Recognition of a DUF4258 protein by a minibinder

The starting design was a 75-residue minibinder that lay across a strand and neighbouring helices of its target, a DUF4258 domain-containing protein from Myxococcales. All structures and binding effects here were computed from modelled interfaces, not measured.

Target sequence: MKEPFDRNEAKKLVLKILNEGLTVFSRHAEEELAKDDLTTVDATNVLRAGKITEPAELERDTWRYRVHTERMVVVVSFVSESKLRIVTAWRKKK

Starting design: DEISLPNGRQIEPIIKAVREIVENKGLPRDRKSYYSVIMDYLRANAEKFGIDPKDEEQIKRYAKFALETLLQEEQ

Predicted complex (target, then binder):
Amino acid sequence: MKEPFDRNEAKKLVLKILNEGLTVFSRHAEEELAKDDLTTVDATNVLRAGKITEPAELERDTWRYRVHTERMVVVVSFVSESKLRIVTAWRKKK
Amino acid sequence: DEISLPNGRQIEPIIKAVREIVENKGLPRDRKSYYSVIMDYLRANAEKFGIDPKDEEQIKRYAKFALETLLQEEQ
């Protein structure tokens, strides 16, 4: 299938990659997590438990997907059907 | 410039092995003991997980991820 994925397709792919694929992050994403006192485990928990409720956003030729819980957002992109990149994450303001 | 995380199929056997080692050796079930055992396990088994045994930074990132996962499960 080709991007952009709808929210259900994107969520299914996130779950598949978390279980059996390759999940990566940049040093930038690691720094952003640290600013909010978040770990990479926190980010993967959001990806597993959260929901994609917004359309994909195209930025610099890559589609990005926001995964939400009530307290956090994690932004991912798909490098392939088997590789996902954590782009950034943050705690939501109340 | 990318740091990989263990996937679900990788993380489960790491945690299981580490718990067995800690139990069999009678080590304390605390962060320091778990981290030490995880690091030793990953150094000995790095190639099994597609990690260069000489890439200490990648080993440490896998270990920190496994440690945090393990500690959350023990809550």
């Amino acid at each position: 299938m080709k991007e952009p994925f709808d929210r259900n397709e994107a969520k299914k792919l996130v779950l598949k990659i978390l279980n059996e694929g390759l999940t990566v992050f940049s040093r930038h994403a690691e720094e952003e997590l640290a600013k909010d006192d978040l770990t990479t485990v926190d980010a993967t928990n959001v990806l597993r438990a959260g929901k994609i409720t917004e359309p994909a956003e195209l930025e610099r030729d890559t589609w990005r997907y926001r995964v939400h819980t009530e307290r956090m957002v994690v932004v991912v992109s798909f490098v392939s059907e088997s590789k996902l990149r954590i782009v950034t994450a943050w705690r939501k303001k109340k | 410039d990318e740091i990989s995380l263990p996937n679900g199929r990788q993380i489960e056997p790491i945690i299981k092995a580490v718990r067995e080692i800690v139990e069999n050796k009678g080590l304390p079930r605390d962060r320091k003991s778990y981290y030490s055992v995880i690091m030793d396990y990953l150094r000995a088994n790095a190639e099994k997980f597609g990690i260069d045994p000489k890439d200490e930074e990648q080993i440490k990132r896998y270990a920190k991820f496994a440690l945090e996962t393990l500690l959350q499960e023990e809550q």

The binder's short strand paired with the target's, I3 and L5 making backbone hydrogen bonds to F25 and T23. Nearby, N7, G8 and R9 met target residues L18 to G21, while the binder's third helix rested on T40, V41 and T44. Each step mutated the best design so far, called the parent.

The first step, E to R at position 2, was predicted to lower affinity sharply. Binder E2, in a loop, had packed against target V24 and formed salt bridges with K83 and R85. The variant could not be placed reliably, probably because arginine faced those positive charges with its own.

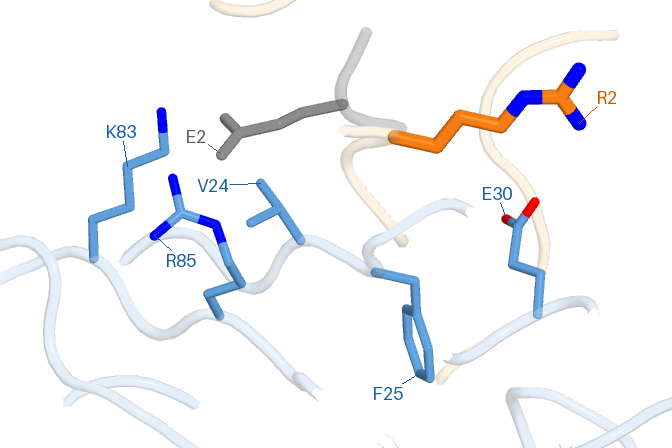
E to R at position 2 near target V24, K83 and R85, with the old side chain gray, the new orange and target residues blue. The close-ups each come from a single predicted structure, whose polar contacts are dashed; the description keeps to bonds found in a majority of the models.

With I to V at position 3, predicted binding was essentially unchanged. The smaller valine stopped packing on target F25 but kept the backbone hydrogen bond, suggesting that strand pairing mattered more than the extra carbon.

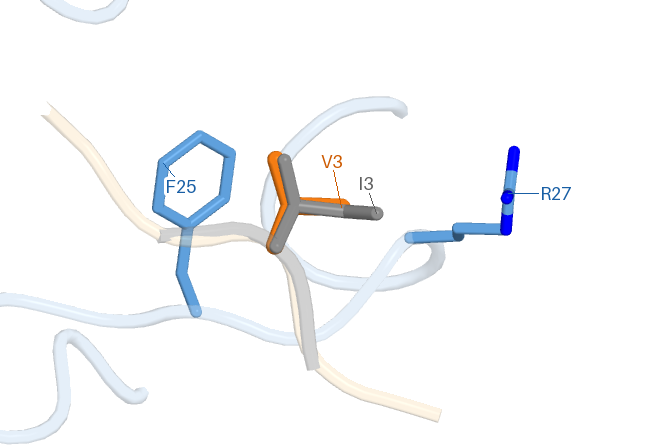
I to V at position 3, beside target F25 and R27.

Set against the parent, Q to R at position 72 was expected to bind more tightly. On the third helix, glutamine had hydrogen-bonded to target N45. Arginine instead packed against V41 and formed a salt bridge with D42, a plausible benefit of its length and charge. R72 was carried forward.

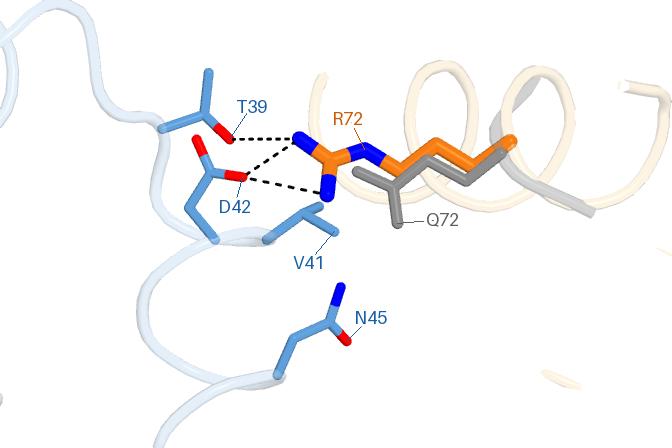
Q to R at position 72, near target V41, D42 and N45.

E to D at position 57, with R to K at position 72, probably gave a looser complex in the model. In the parent, E57 on the third helix reached target R27, a salt bridge the shorter aspartate lost. Lysine still paired with D42 but no longer packed on V41. Both charges were conserved, so reach and shape may have mattered.

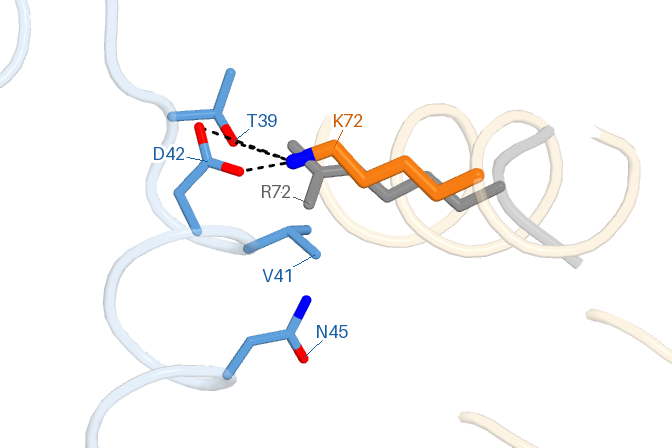
R to K at position 72, near target V41 and D42.

According to the model, E to K at position 68 greatly reduced affinity. This helical glutamate had hydrogen-bonded to target T39 and packed on T39 and V41, despite lying near the acidic D42. Lysine kept only the V41 contact, and the salt bridges of binder E57 and R72 disappeared. Removing a like-charge pairing apparently could not offset those losses.

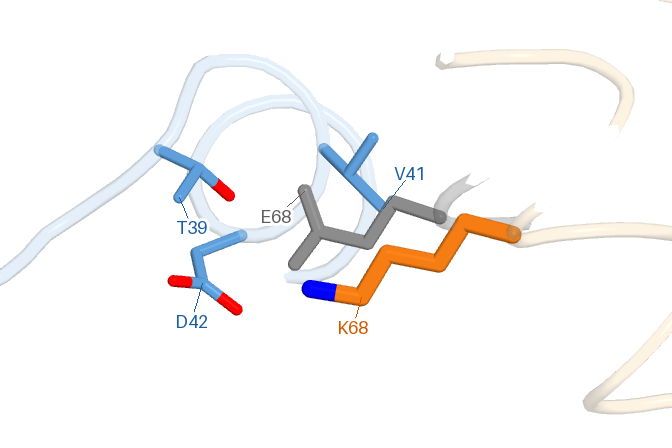
E to K at position 68, beside target T39, V41 and D42.

For R to Q at position 9, computed binding was severely impaired. In the first helix, arginine had formed a salt bridge with target E20 and a backbone hydrogen bond with N19. The neutral glutamine ended up merely grazing T40 and V41, suggesting that the charge pair had helped position the binder.

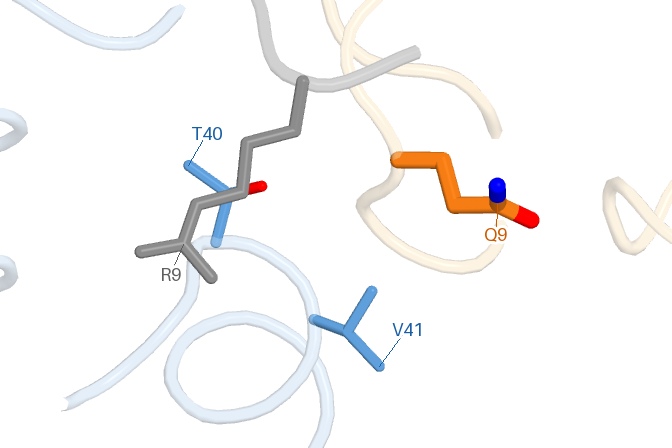
R to Q at position 9 near target T40 and V41, with the old binder overlaid on the new pose.

A variant combining D to Q at position 1 and E to K at position 2 was predicted to bind far more weakly than the parent, and had no dependable pose. D1 had only brushed target F25 to R27 in the parent. The mutations were not separated, but the result echoed the earlier charge reversal opposite K83 and R85.

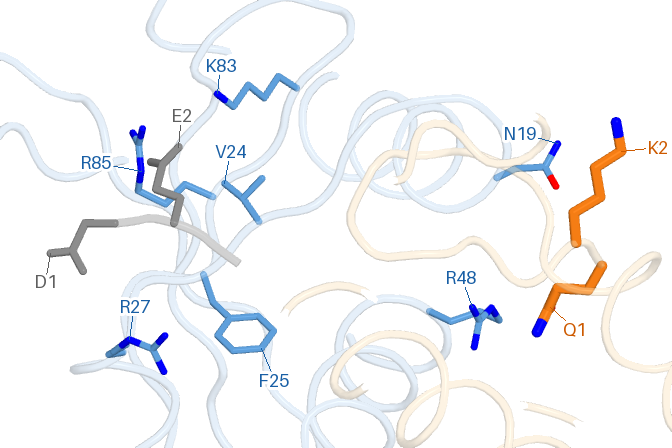
D to Q at position 1 and E to K at position 2, overlaid on the parent's pose near target R27, K83 and R85.

D to E at position 1 was probably indistinguishable from the parent in computed binding. Either acid only skimmed target F25, S26 and R27, so the added length found no evident use.

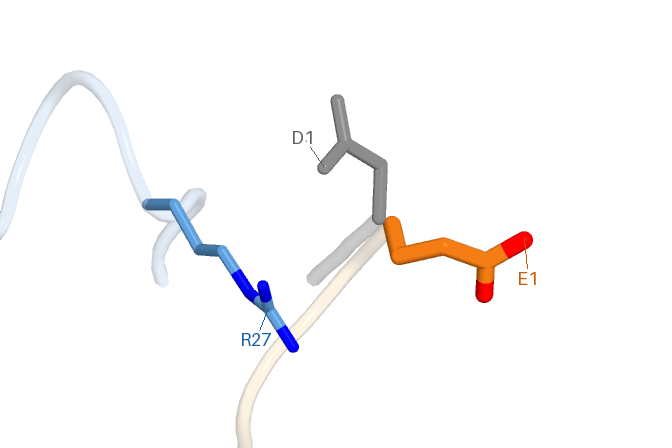
D to E at position 1, near target R27.

In the model, I to D at position 3 cut affinity drastically and left the binder's placement uncertain. The parent's isoleucine had packed on target F25 and R27. Unlike valine, aspartate is charged and poorly suited to strands, which could have undermined the pairing.

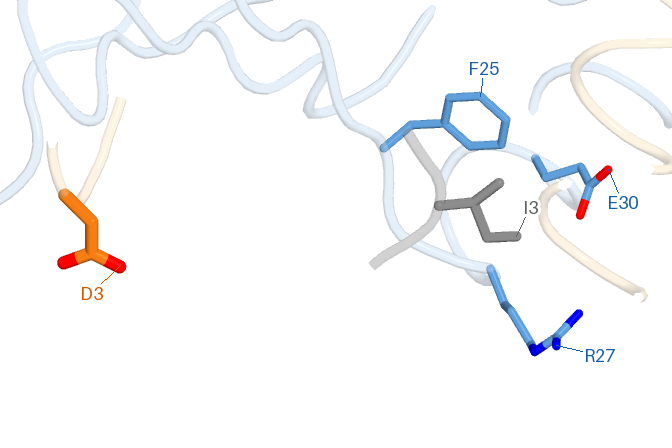
I to D at position 3, overlaid on the parent's pose near target F25, R27 and E30.

With S to E at position 4 and F to N at position 65, predicted binding was impaired. On the strand, glutamate packed against target L22 and V24, which serine had scarcely reached. On the helix, the small asparagine gave up phenylalanine's packing on T40, V41 and T44, and binder E57 and R61 lost their salt bridges. These losses may have outweighed the gain, though neither mutation was tested alone.

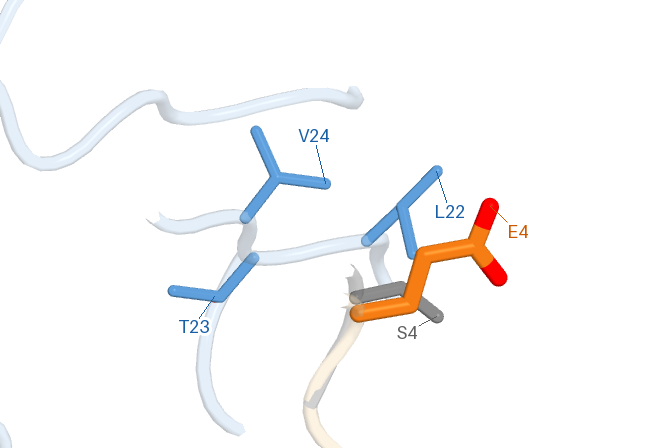
S to E at position 4, beside target L22, T23 and V24.

Compared with the parent, S to I at position 4 together with R to H at position 61 was expected to bind much more weakly. No convincing pose emerged. Serine had made little contact, whereas R61 on the third helix had paired with target E30. A shorter, mostly neutral histidine would struggle to replace it, but the isoleucine could also have contributed.

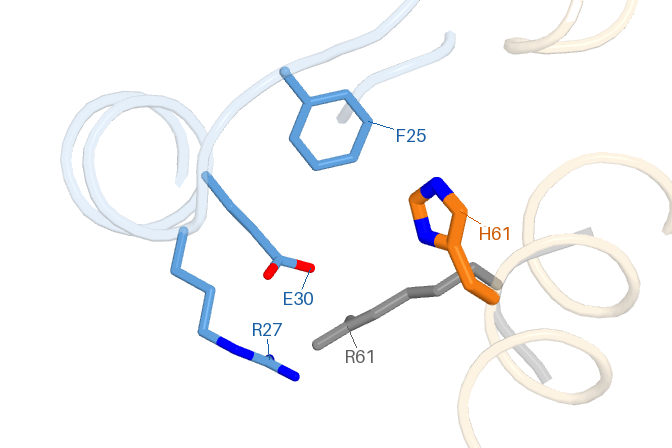
R to H at position 61, overlaid on the parent's pose near target F25, R27 and E30.

L to R at position 5, with R to Q at position 72, was probably far looser in the model and yielded no reliable complex. Leucine had packed against target F25 and T40. Since the starting design had docked with Q72, the likelier cause was a charge pushed into that largely nonpolar contact.

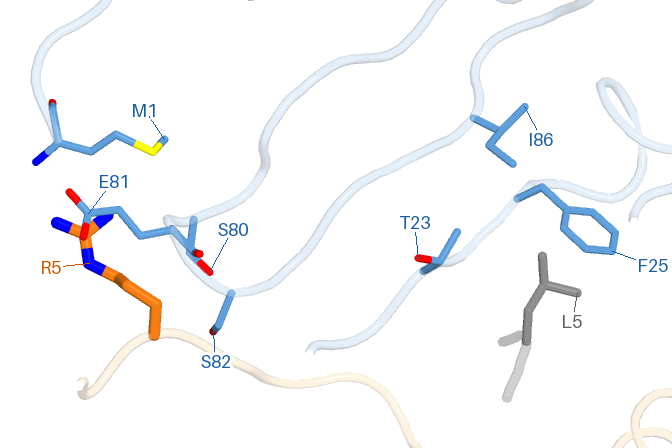
L to R at position 5, overlaid on the parent's pose near target T23, F25 and I86.

The model indicated that F to H at position 65 probably raised affinity. Histidine preserved the packing on target T40, V41 and T44 and added a hydrogen bond to T40. A polar ring seemed to suit this threonine-rich patch, and H65 joined R72 in the parent.

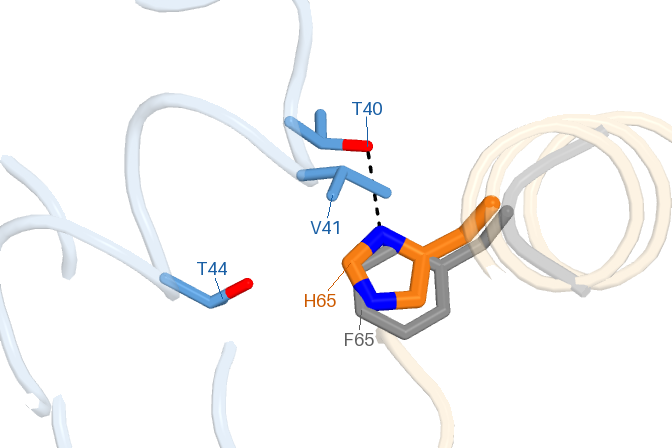
F to H at position 65, against target T40, V41 and T44.

Computed binding was about the same after L to M at position 5 and R to K at position 9. Methionine kept the strand pairing and target F25 contact, packing on T23 and T44 instead of T40, while lysine retained the E20 salt bridge. Preserving hydrophobicity and charge apparently sufficed, but the parent stood.

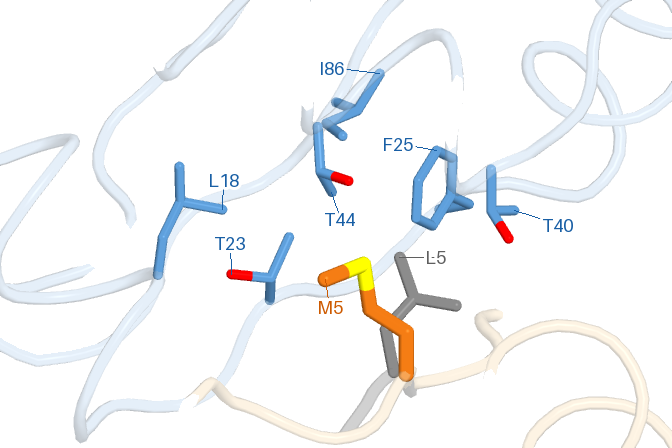
L to M at position 5, among target T23, F25, T40 and T44.

Relative to the parent, P to I at position 13 with R to K at position 31 was predicted to bind more tightly. These sites, in the first and second helices, made no lasting target contact before or after. Elsewhere, binder I3 gained packing on target R27, and E68 replaced R72 in hydrogen-bonding to T39. Removing a proline may have steadied its helix, but the contacts did not settle the cause. Both mutations were kept.

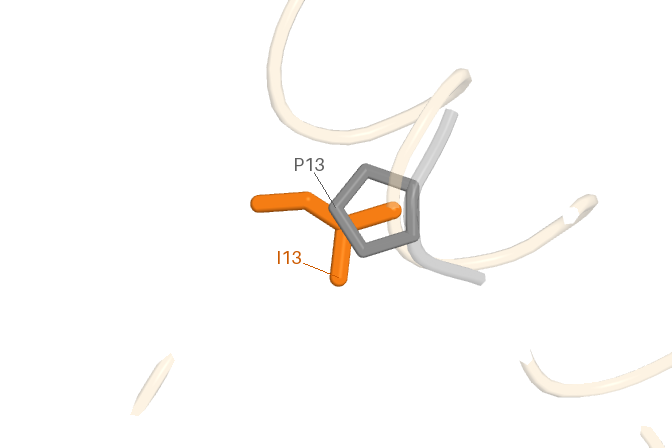
P to I at position 13, with no target residue close enough to draw.

N to Q at position 7, with E to Y at position 57, was probably much looser by prediction. The longer loop residue hydrogen-bonded to the backbone of target E20 as well as G21, but binder G8 and R9 lost their backbone bonds to N19. Tyrosine traded the R27 salt bridge for packing there and a hydrogen bond to E30. The new contacts seemed poor substitutes, whichever mutation was responsible.

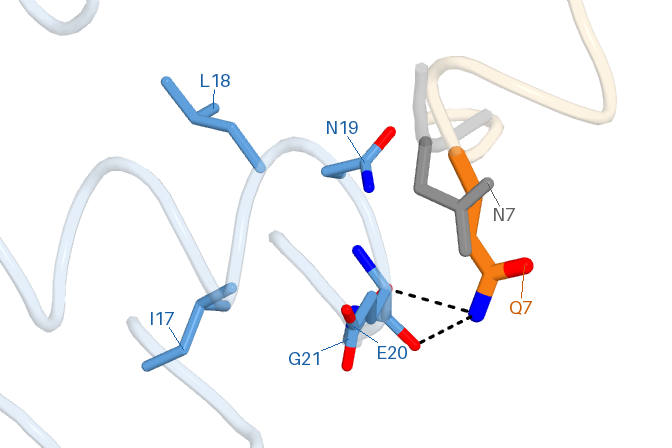
N to Q at position 7, beside target N19, E20 and G21.

By the model's estimate, S to P at position 4 with K to R at position 60 did not appreciably alter affinity. Proline, like serine, only skirted target L22 to V24, and neither basic residue on the third helix held a target contact. The parent was retained.

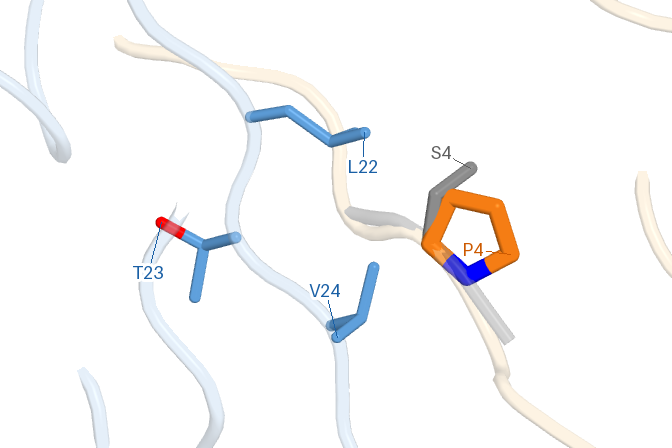
S to P at position 4, near target L22, T23 and V24.

With S to P at position 4 alone, predicted binding was again unchanged. Binder H65 lost its packing on target T44, as in the preceding step, without evident cost. Proline was perhaps tolerated because the strand's backbone bonds to the target came from positions 3 and 5.

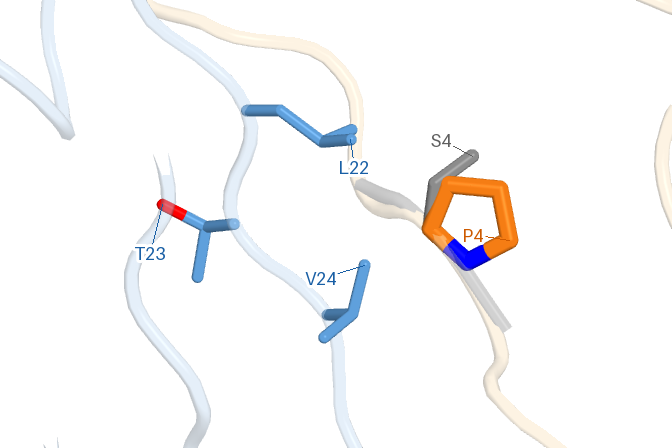
S to P at position 4 alone, near target L22, T23 and V24.

The best design overall carried I13, K31, H65 and R72. It had a confidently modelled interface and was predicted to bind far better than the starting design.

Final design: DEISLPNGRQIEIIIKAVREIVENKGLPRDKKSYYSVIMDYLRANAEKFGIDPKDEEQIKRYAKHALETLLREEQ

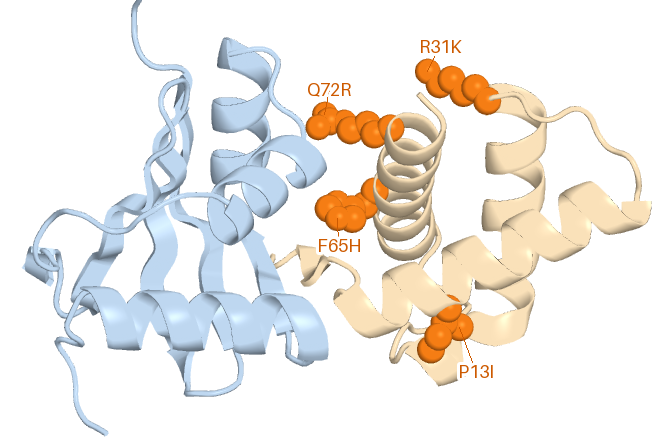
The final complex, with the target pale blue, the binder pale orange and side chains differing from the start as orange spheres.

For this target, the predictions favored a binder strand paired with T23 and F25, bearing hydrophobic side chains at positions 3 and 5. Around it, they favored an acid at position 2 for target K83 and R85, a base at position 9 for E20, and intact backbone bonds from positions 8 and 9 to N19. On the third helix, they favored histidine at 65 against T40, glutamate at 68 for T39, and arginine at 72 for V41 and D42. Less certainly, since they changed only alongside other mutations, N7, E57 opposite target R27, R61 opposite E30, and the pair I13 and K31 appeared worth keeping. The changes to avoid were positive charge at 2 or 68, any charge at 3 or 5, and loss of the charge at 9.